Substitutions in a minibinder against a Pleosporales ABM domain-containing protein

The target is an ABM domain-containing protein from the fungal order Pleosporales, and the sequence shown may be just one domain of it.

Target sequence: MPSKPGAIVTVLYRRTSDLTFNAAYYLSTHIPLFTEKWTPHGLLGATLCEATADSEFAYTVVTEWKDAEGFSTAMKDEQESKIIMNDVPNFTSGAPIFVVGKILSKNTAEKI

The binder is a helical protein of 72 residues.

Starting binder sequence: QFKTLKEAEAYQDKTFKKFMKMLNAVGSEEAGAIIQSFWDFMYDFQIEYRKLIKKLMKAYGVKDPKELKKLQ

Computed backbone of the complex, before any changes:
């Protein structure tokens, strides 16, 4: 079976007047860190976006997972979770907000 | 709130185990609020833990966090 995602875990960083976010660190260090730990649990990809200035959220991360159970299982690994979570203050002053979504449908635009 | 690194780390471990027990008691569709609370705790703890390290380094006159663990 192809590795199509069954879940999207969206990570949000709320825009506040004192938010800091080091995108270079996130790309060079944090993404490789959680990719190594979470790929065995079904992580398929991660996309970091800087939101437009008028958005309530300054940065978003869309992560694709084989299924929501994989993400839940990843969270239950004490050693891996501590490693990943302890890294968060190294790139941001704001705690991440998580939205776990089961994919109901995906529609892809073709050559238009 | 914590006076030593050992005290802080013990609190983190106890709280971490509490969240793992809660997560193991539910399925993936019911886990979202627990996971959010877990990340909120871990982030806030790391902020306070790093503040404690700085406070203790100043109090003991050391510049390397590894030296604090030898003193605790």
């Amino acid at each position: 079976m192809p590795s199509k995602p069954g879940a999207i875990v969206t990570v949000l960083y709320r825009r506040t007047s004192d938010l800091t976010f080091n995108a270079a660190y996130y790309l060079s260090t944090h993404i490789p860190l959680f990719t190594e730990k979470w790929t065995p649990h079904g992580l398929l990809g991660a996309t970091l976006c800087e939101a437009t200035a008028d958005s309530e959220f300054a940065y978003t991360v869309v992560t694709e997972w084989k299924d929501a159970e994989g993400f839940s299982t990843a969270m239950k690994d004490e050693q891996e979770s501590k490693i990943i979570m302890n890294d968060v203050p190294n790139f941001t002053s704001g705690a991440p907000i998580f939205v776990v979504g089961k994919i109901l449908s995906k529609n892809t635009a073709e050559k238009i | 709130q914590f006076k030593t690194l050992k005290e802080a780390e013990a609190y983190q471990d106890k709280t971490f185990k509490k969240f793992m027990k809660m997560l193991n008691a539910v399925g993936s569709e019911e886990a979202g609020a627990i996971i959010q609370s877990f990340w909120d705790f871990m982030y806030d703890f790391q902020i306070e833990y790093r503040k404690l390290i700085k406070k203790l380094m100043k109090a003991y006159g050391v510049k390397d966090p590894k030296e604090l663990k030898k003193l605790q």

The site on the target spans a largely helical stretch from Ala68 to Asn90, the loop from Thr92 to Pro96 and the strand after it, along with Trp38 and Lys102. The binder meets it with its first and second helices.

Nothing here is measured: the structures are computed, and every effect on binding reflects how a structure prediction model rates the interface. Each mutant is made from, and compared with, the best design so far, called the reference.

1. Phenylalanine 16 to asparagine, with glutamine 36 to leucine, is predicted to bind worse. In the first helix, Phe16 lies against target Glu78, Ser81 and Lys82, whereas asparagine reaches only Glu78, forming a hydrogen bond. In the second, Gln36 hydrogen-bonds to the target backbone at Pro96 and Phe98. Leucine touches Phe98 but cannot make those bonds. Either substitution could be responsible, and neither is kept.

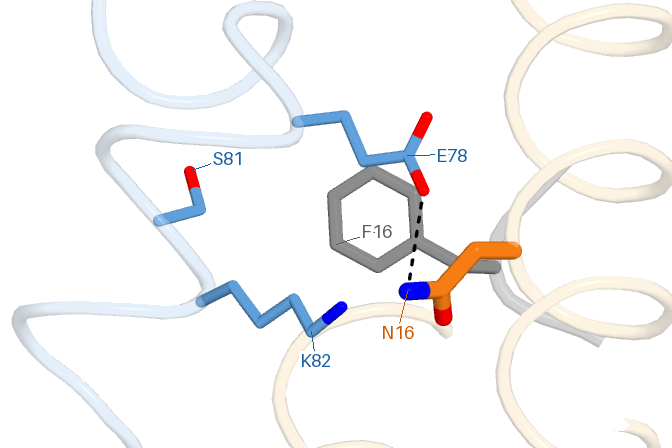
Phenylalanine 16 to asparagine beside target Glu78, Ser81 and Lys82, with the old side chain gray, the new one orange and target residues blue. The close-ups each come from a single predicted structure, whose polar contacts are dashed; the discussion ignores those that don't recur across predictions.

2. Glutamine 46 to asparagine is predicted to bind better. This second-helix residue keeps its hydrogen bond to target Asn86, gives up contact with Pro89 and gains a hydrogen bond to the backbone of Met85. Shortening the side chain by one carbon seems to place its amide more favorably. This mutant becomes the reference.

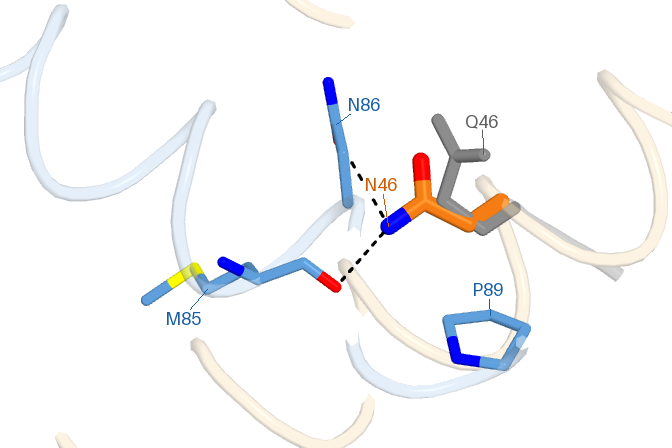
Glutamine 46 to asparagine, with target Met85, Asn86 and Pro89.

3. Glutamine 12 to glutamate is a predicted loss. Both side chains rest against target Lys82 from the first helix, and glutamate adds a salt bridge. Elsewhere, however, binder Leu23 leaves target Met75, while binder Phe38 and Asn46 lose their contacts with target Met85. Those losses may outweigh the new charge pair, and Gln12 stays.

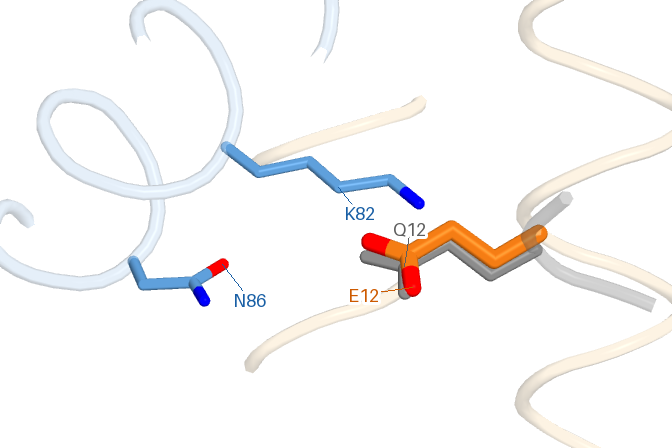
Glutamine 12 to glutamate, with target Lys82 and Asn86.

4. Tyrosine 43 to serine is predicted to be deleterious. From the second helix, the tyrosine covers target Val88, Pro89 and Ser93 through Ala95, and hydrogen-bonds to the backbone of Thr92 and Ser93. Serine touches only Ala95, probably leaving too much of the loop uncovered. The reference is unchanged.

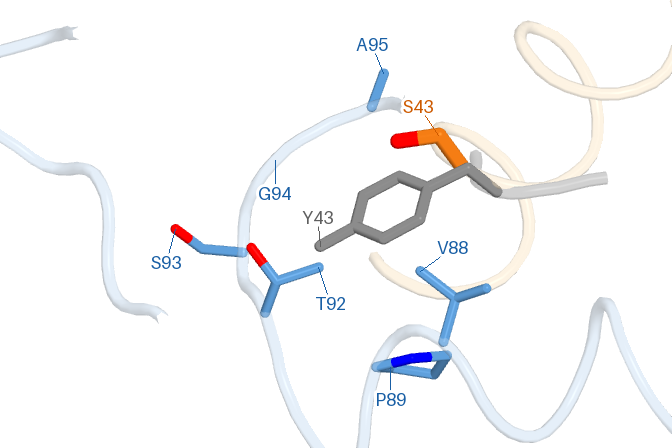
Tyrosine 43 to serine, with target Val88, Pro89 and Thr92 through Ala95.

5. Glutamine 12 to alanine is predicted to bind more weakly. Alanine has no lasting contact with target Lys82, and the neighboring binder Asp13 loses its salt bridge to that lysine. A longer side chain may help hold Lys82 against the first helix, so the alanine is dropped.

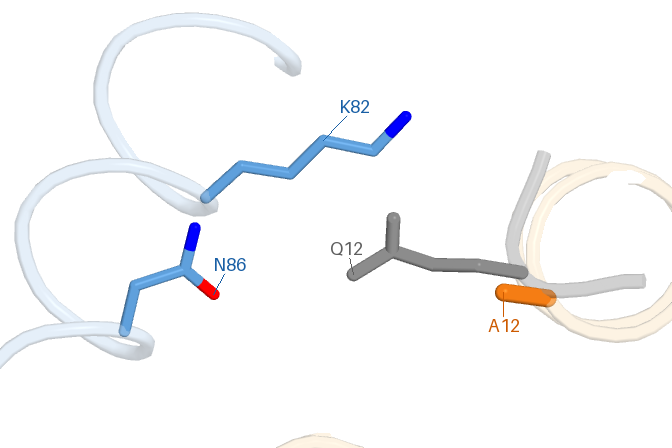
Glutamine 12 to alanine, with target Lys82 and Asn86.

6. Isoleucine 35 to phenylalanine, with tryptophan 39 to threonine, is predicted to bind far worse. Trp39, in the second helix, nestles among target Trp38, Met75, Met85, Val88, Pro96 and Phe98, of which threonine retains only Phe98. Phe35 keeps the isoleucine's contacts with target Phe71 and Met75 and adds Phe98. Emptying the hydrophobic pocket is the likelier cause, although the substitutions are not tested separately. Both are discarded.

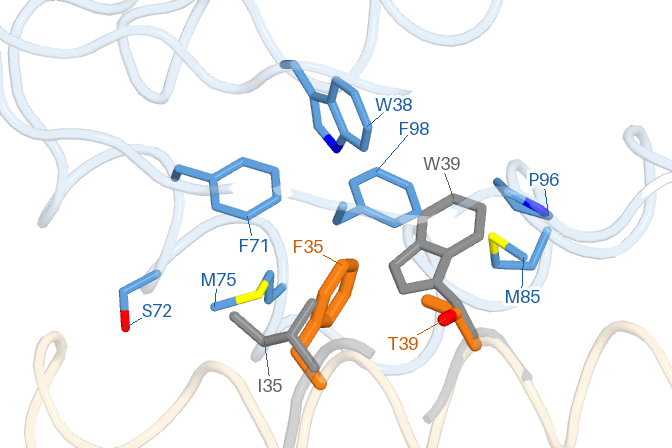
Tryptophan 39 to threonine and isoleucine 35 to phenylalanine, with target residues including Trp38, Phe71, Met75, Met85 and Phe98.

7. Glutamine 36 to methionine, with arginine 50 to isoleucine, gives a large predicted loss. In the reference, Gln36 bonds to the target backbone at Pro96 and Phe98, while Arg50, farther along the second helix, lies on target Pro89 and hydrogen-bonds to Asn90 and the Asn86 backbone. Neither replacement can donate such bonds, which may explain the result. The mutant has no reliable modelled placement, so its contacts cannot be read, and it is set aside.

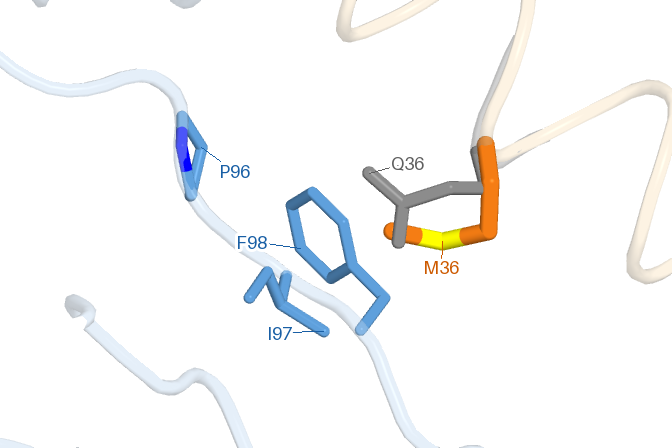
Glutamine 36 to methionine near target Pro96, Ile97 and Phe98, with the mutant overlaid on the reference pose.

8. Arginine 50 to lysine is inferior by the score. Lysine preserves the charge but only grazes target Pro89 and makes none of the arginine's hydrogen bonds. Binder Tyr43 also loses its hold on target Val88, Pro89 and Thr92. The reach and multiple donors of the guanidinium group appear to matter beyond charge alone, and Arg50 remains.

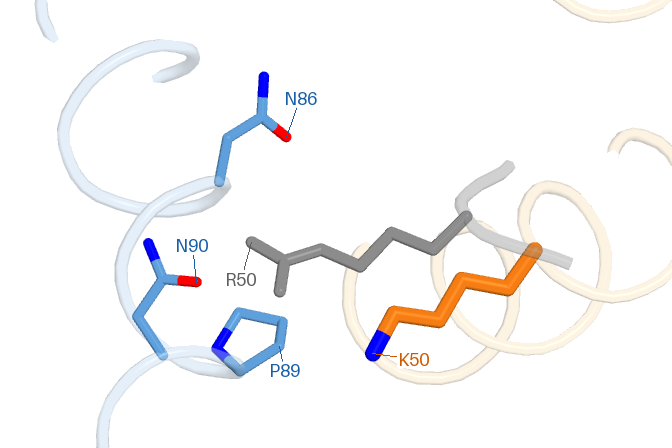
Arginine 50 to lysine, with target Asn86, Pro89 and Asn90.

9. Phenylalanine 41 to glutamate, with tyrosine 43 to phenylalanine, is a predicted gain. Position 41, in the second helix, has no steady contact with the target in either form. Phe43 still covers target Val88 and Ser93 through Ala95, without the tyrosine's hydrogen bonds or its Pro89 contact. Binder Phe16 also picks up target Ser81 and Met85. The hydroxyl thus seems dispensable, but the gain cannot be assigned to either substitution. Both enter the reference.

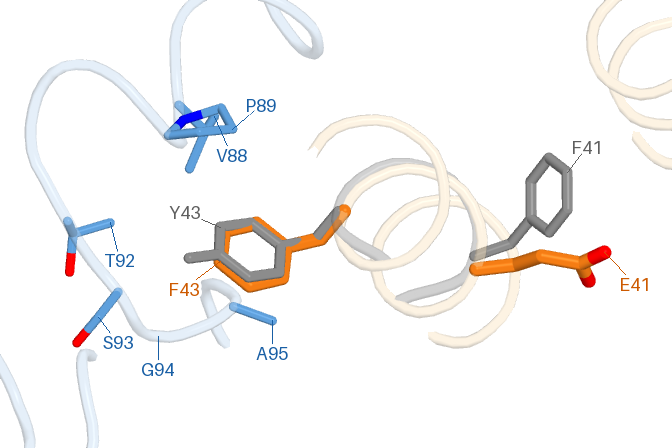
Tyrosine 43 to phenylalanine and phenylalanine 41 to glutamate, with target Val88, Pro89 and Thr92 through Ala95.

10. Isoleucine 47 to arginine is predicted to bind worse. The isoleucine, in the second helix, sits against target Pro89, while arginine finds no stable partner. A compact nonpolar side chain probably suits the proline ring better than a flexible charged one, and Ile47 is retained.

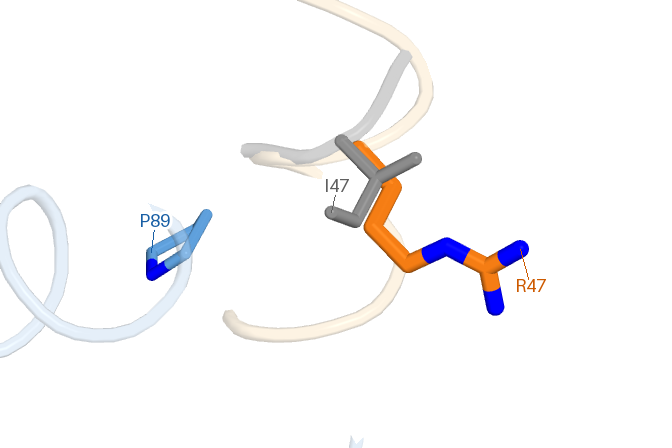
Isoleucine 47 to arginine, with target Pro89.

11. Phenylalanine 16 to tyrosine, with phenylalanine 43 to valine, is predicted to bind much more weakly. Tyr16 keeps target Glu78 and Lys82 but loses Ser81 and Met85. Val43 touches target Val88 and Ala95 but no longer reaches Ser93 or Gly94. Together with the serine mutant, this suggests that position 43 needs a large ring, though Tyr16 may share the blame. Neither is carried forward.

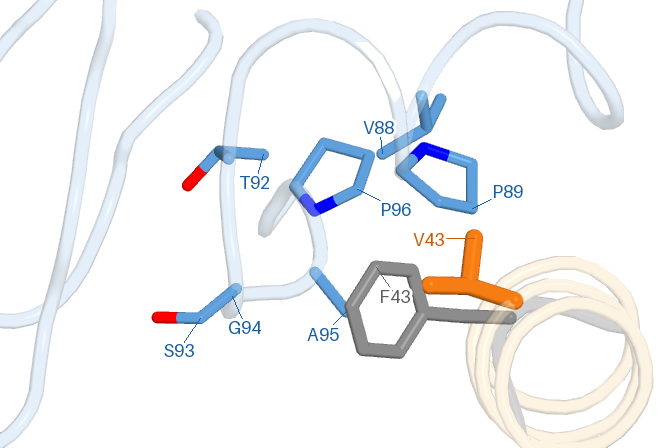
Phenylalanine 43 to valine, with target Val88, Pro89 and Thr92 through Pro96.

12. Glutamine 12 to glutamate, now made in the updated reference, is predicted to be neutral. The salt bridge to target Lys82 forms again, and binder Phe16 loses target Met85. The same substitution was a predicted loss before, so its effect may depend on the surrounding sequence. The added bridge brings no net benefit in either setting, and Gln12 stays.

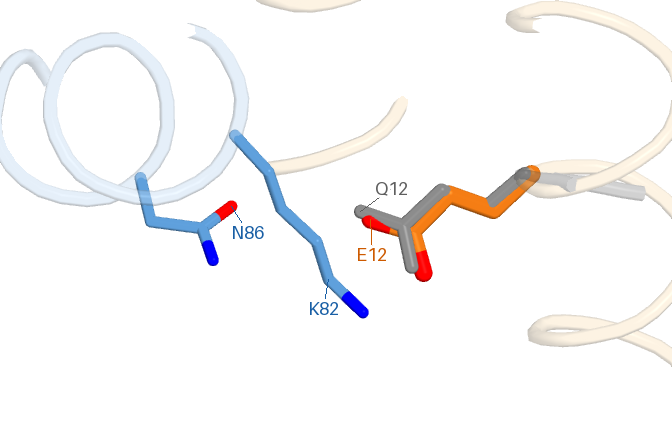
Glutamine 12 to glutamate in the updated reference, with target Lys82 and Asn86.

13. Phenylalanine 16 to leucine, with glutamate 29 to lysine, leaves predicted binding about the same. Leu16 retains target Glu78 and Lys82 but not Ser81 or Met85. The charge reversal at 29, in the second helix, removes a salt bridge to target Lys102. Meanwhile, binder Lys17 pairs with target Glu78 and binder Phe38 meets target Ser81, perhaps offsetting the losses. The reference stands.

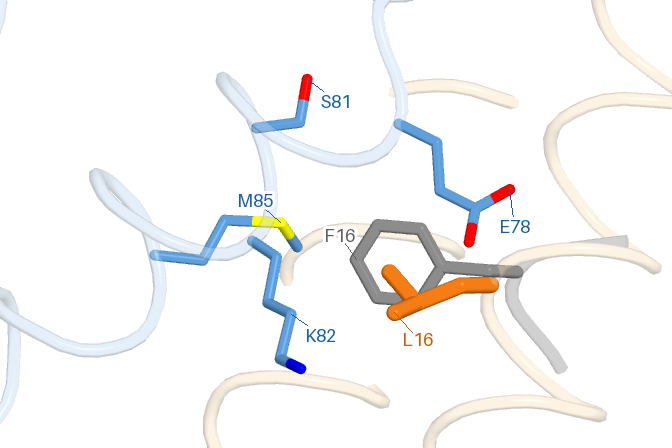
Phenylalanine 16 to leucine, with target Glu78, Ser81, Lys82 and Met85.

14. Phenylalanine 16 to methionine, with phenylalanine 19 to tyrosine, is predicted to bind more tightly. Met16 lies on target Glu78 and Lys82, giving up Ser81 and Met85, and position 19 in the first helix has no steady target contact before or after. Binder Lys17 again pairs with target Glu78, and binder Phe38 meets target Ser81. Flexible methionine may fit well here, but the leucine mutant shows these same contacts, so they do not explain the gain. Both substitutions join the reference.

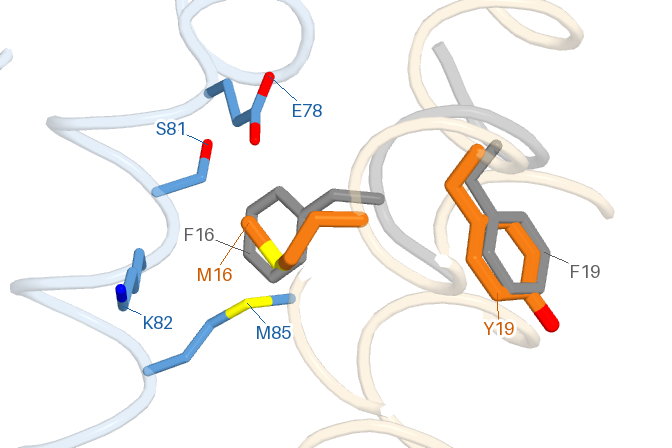
Phenylalanine 16 to methionine and phenylalanine 19 to tyrosine, with target Glu78, Ser81, Lys82 and Met85.

15. Lysine 17 to arginine makes little predicted difference. The first-helix salt bridge to target Glu78 fades to a marginal contact, but binder Asp13 also ceases to sit near that like-charged glutamate. A lost attraction and a relieved repulsion may cancel. Lys17 is kept.

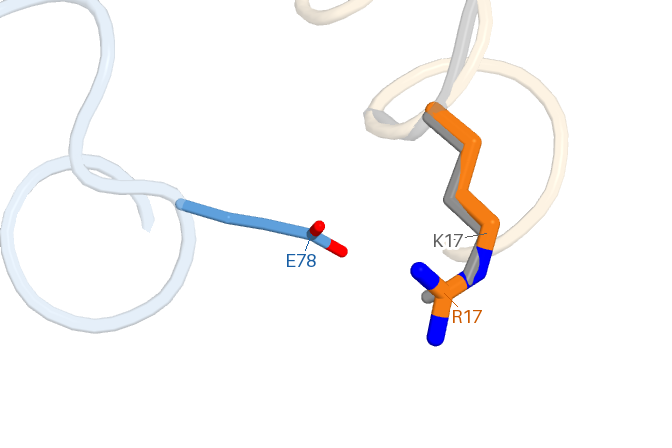
Lysine 17 to arginine, with target Glu78.

16. Valine 26 to threonine, with arginine 50 to valine, is predicted to be strongly deleterious. Loop position 26 only brushes target Lys76 with either side chain. Val50 keeps target Pro89 but cannot hydrogen-bond to Asn86 or Asn90, and binder Trp39 loses target Trp38 and Met75. Fresh contacts from binder Gln12 and Asp13 do not compensate. Given the lysine result, removing the arginine is the probable cause. The mutant is not adopted.

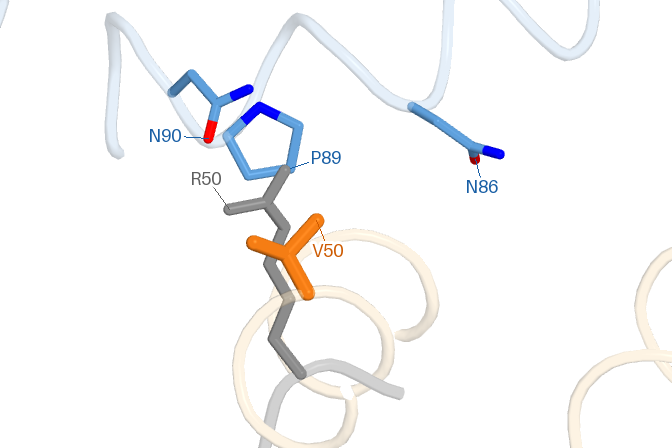
Arginine 50 to valine, with target Asn86, Pro89 and Asn90.

The best design is mutant 14, which carries Met16, Tyr19, Glu41, Phe43 and Asn46. It is predicted to bind far better than the starting design, and its interface is modelled with confidence.

Final binder sequence: QFKTLKEAEAYQDKTMKKYMKMLNAVGSEEAGAIIQSFWDEMFDFNIEYRKLIKKLMKAYGVKDPKELKKLQ

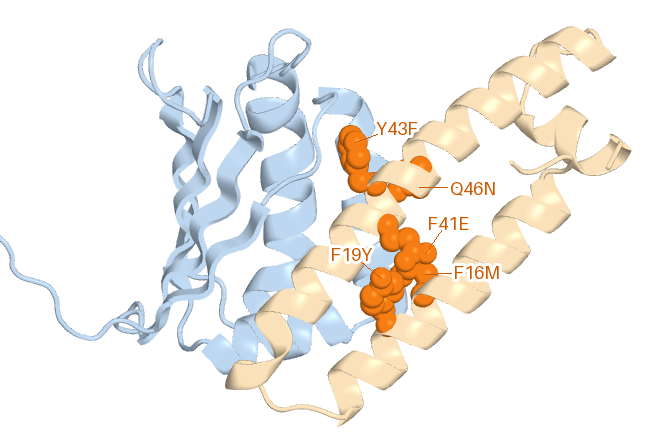
The final complex, with the target pale blue, the binder pale orange and side chains that differ from the start as orange spheres.

For this target, the predictions favor a second helix with a hydrophobic center: Trp39 in the pocket lined by target Trp38, Met75, Met85 and Phe98, an aromatic ring at 43 over the target's Ser93 to Ala95 loop, and Ile47 against target Pro89. Polar side chains flank it, with Arg50 bonding to target Asn86 and Asn90, the short amide of Asn46 reaching target Met85 and Asn86, and Gln36 meeting the backbone at target Pro96 and Phe98. The evidence for Gln36 and Trp39 comes only from paired substitutions.

On the first helix, the predictions favor glutamine at 12 beside target Lys82 and accommodate a nonpolar residue such as methionine at 16. They argue against small side chains at 12, 39 and 43, arginine at 47, and replacing Arg50, even with lysine. Extra or altered charge pairs at 12, 17 and 29 show no predicted benefit.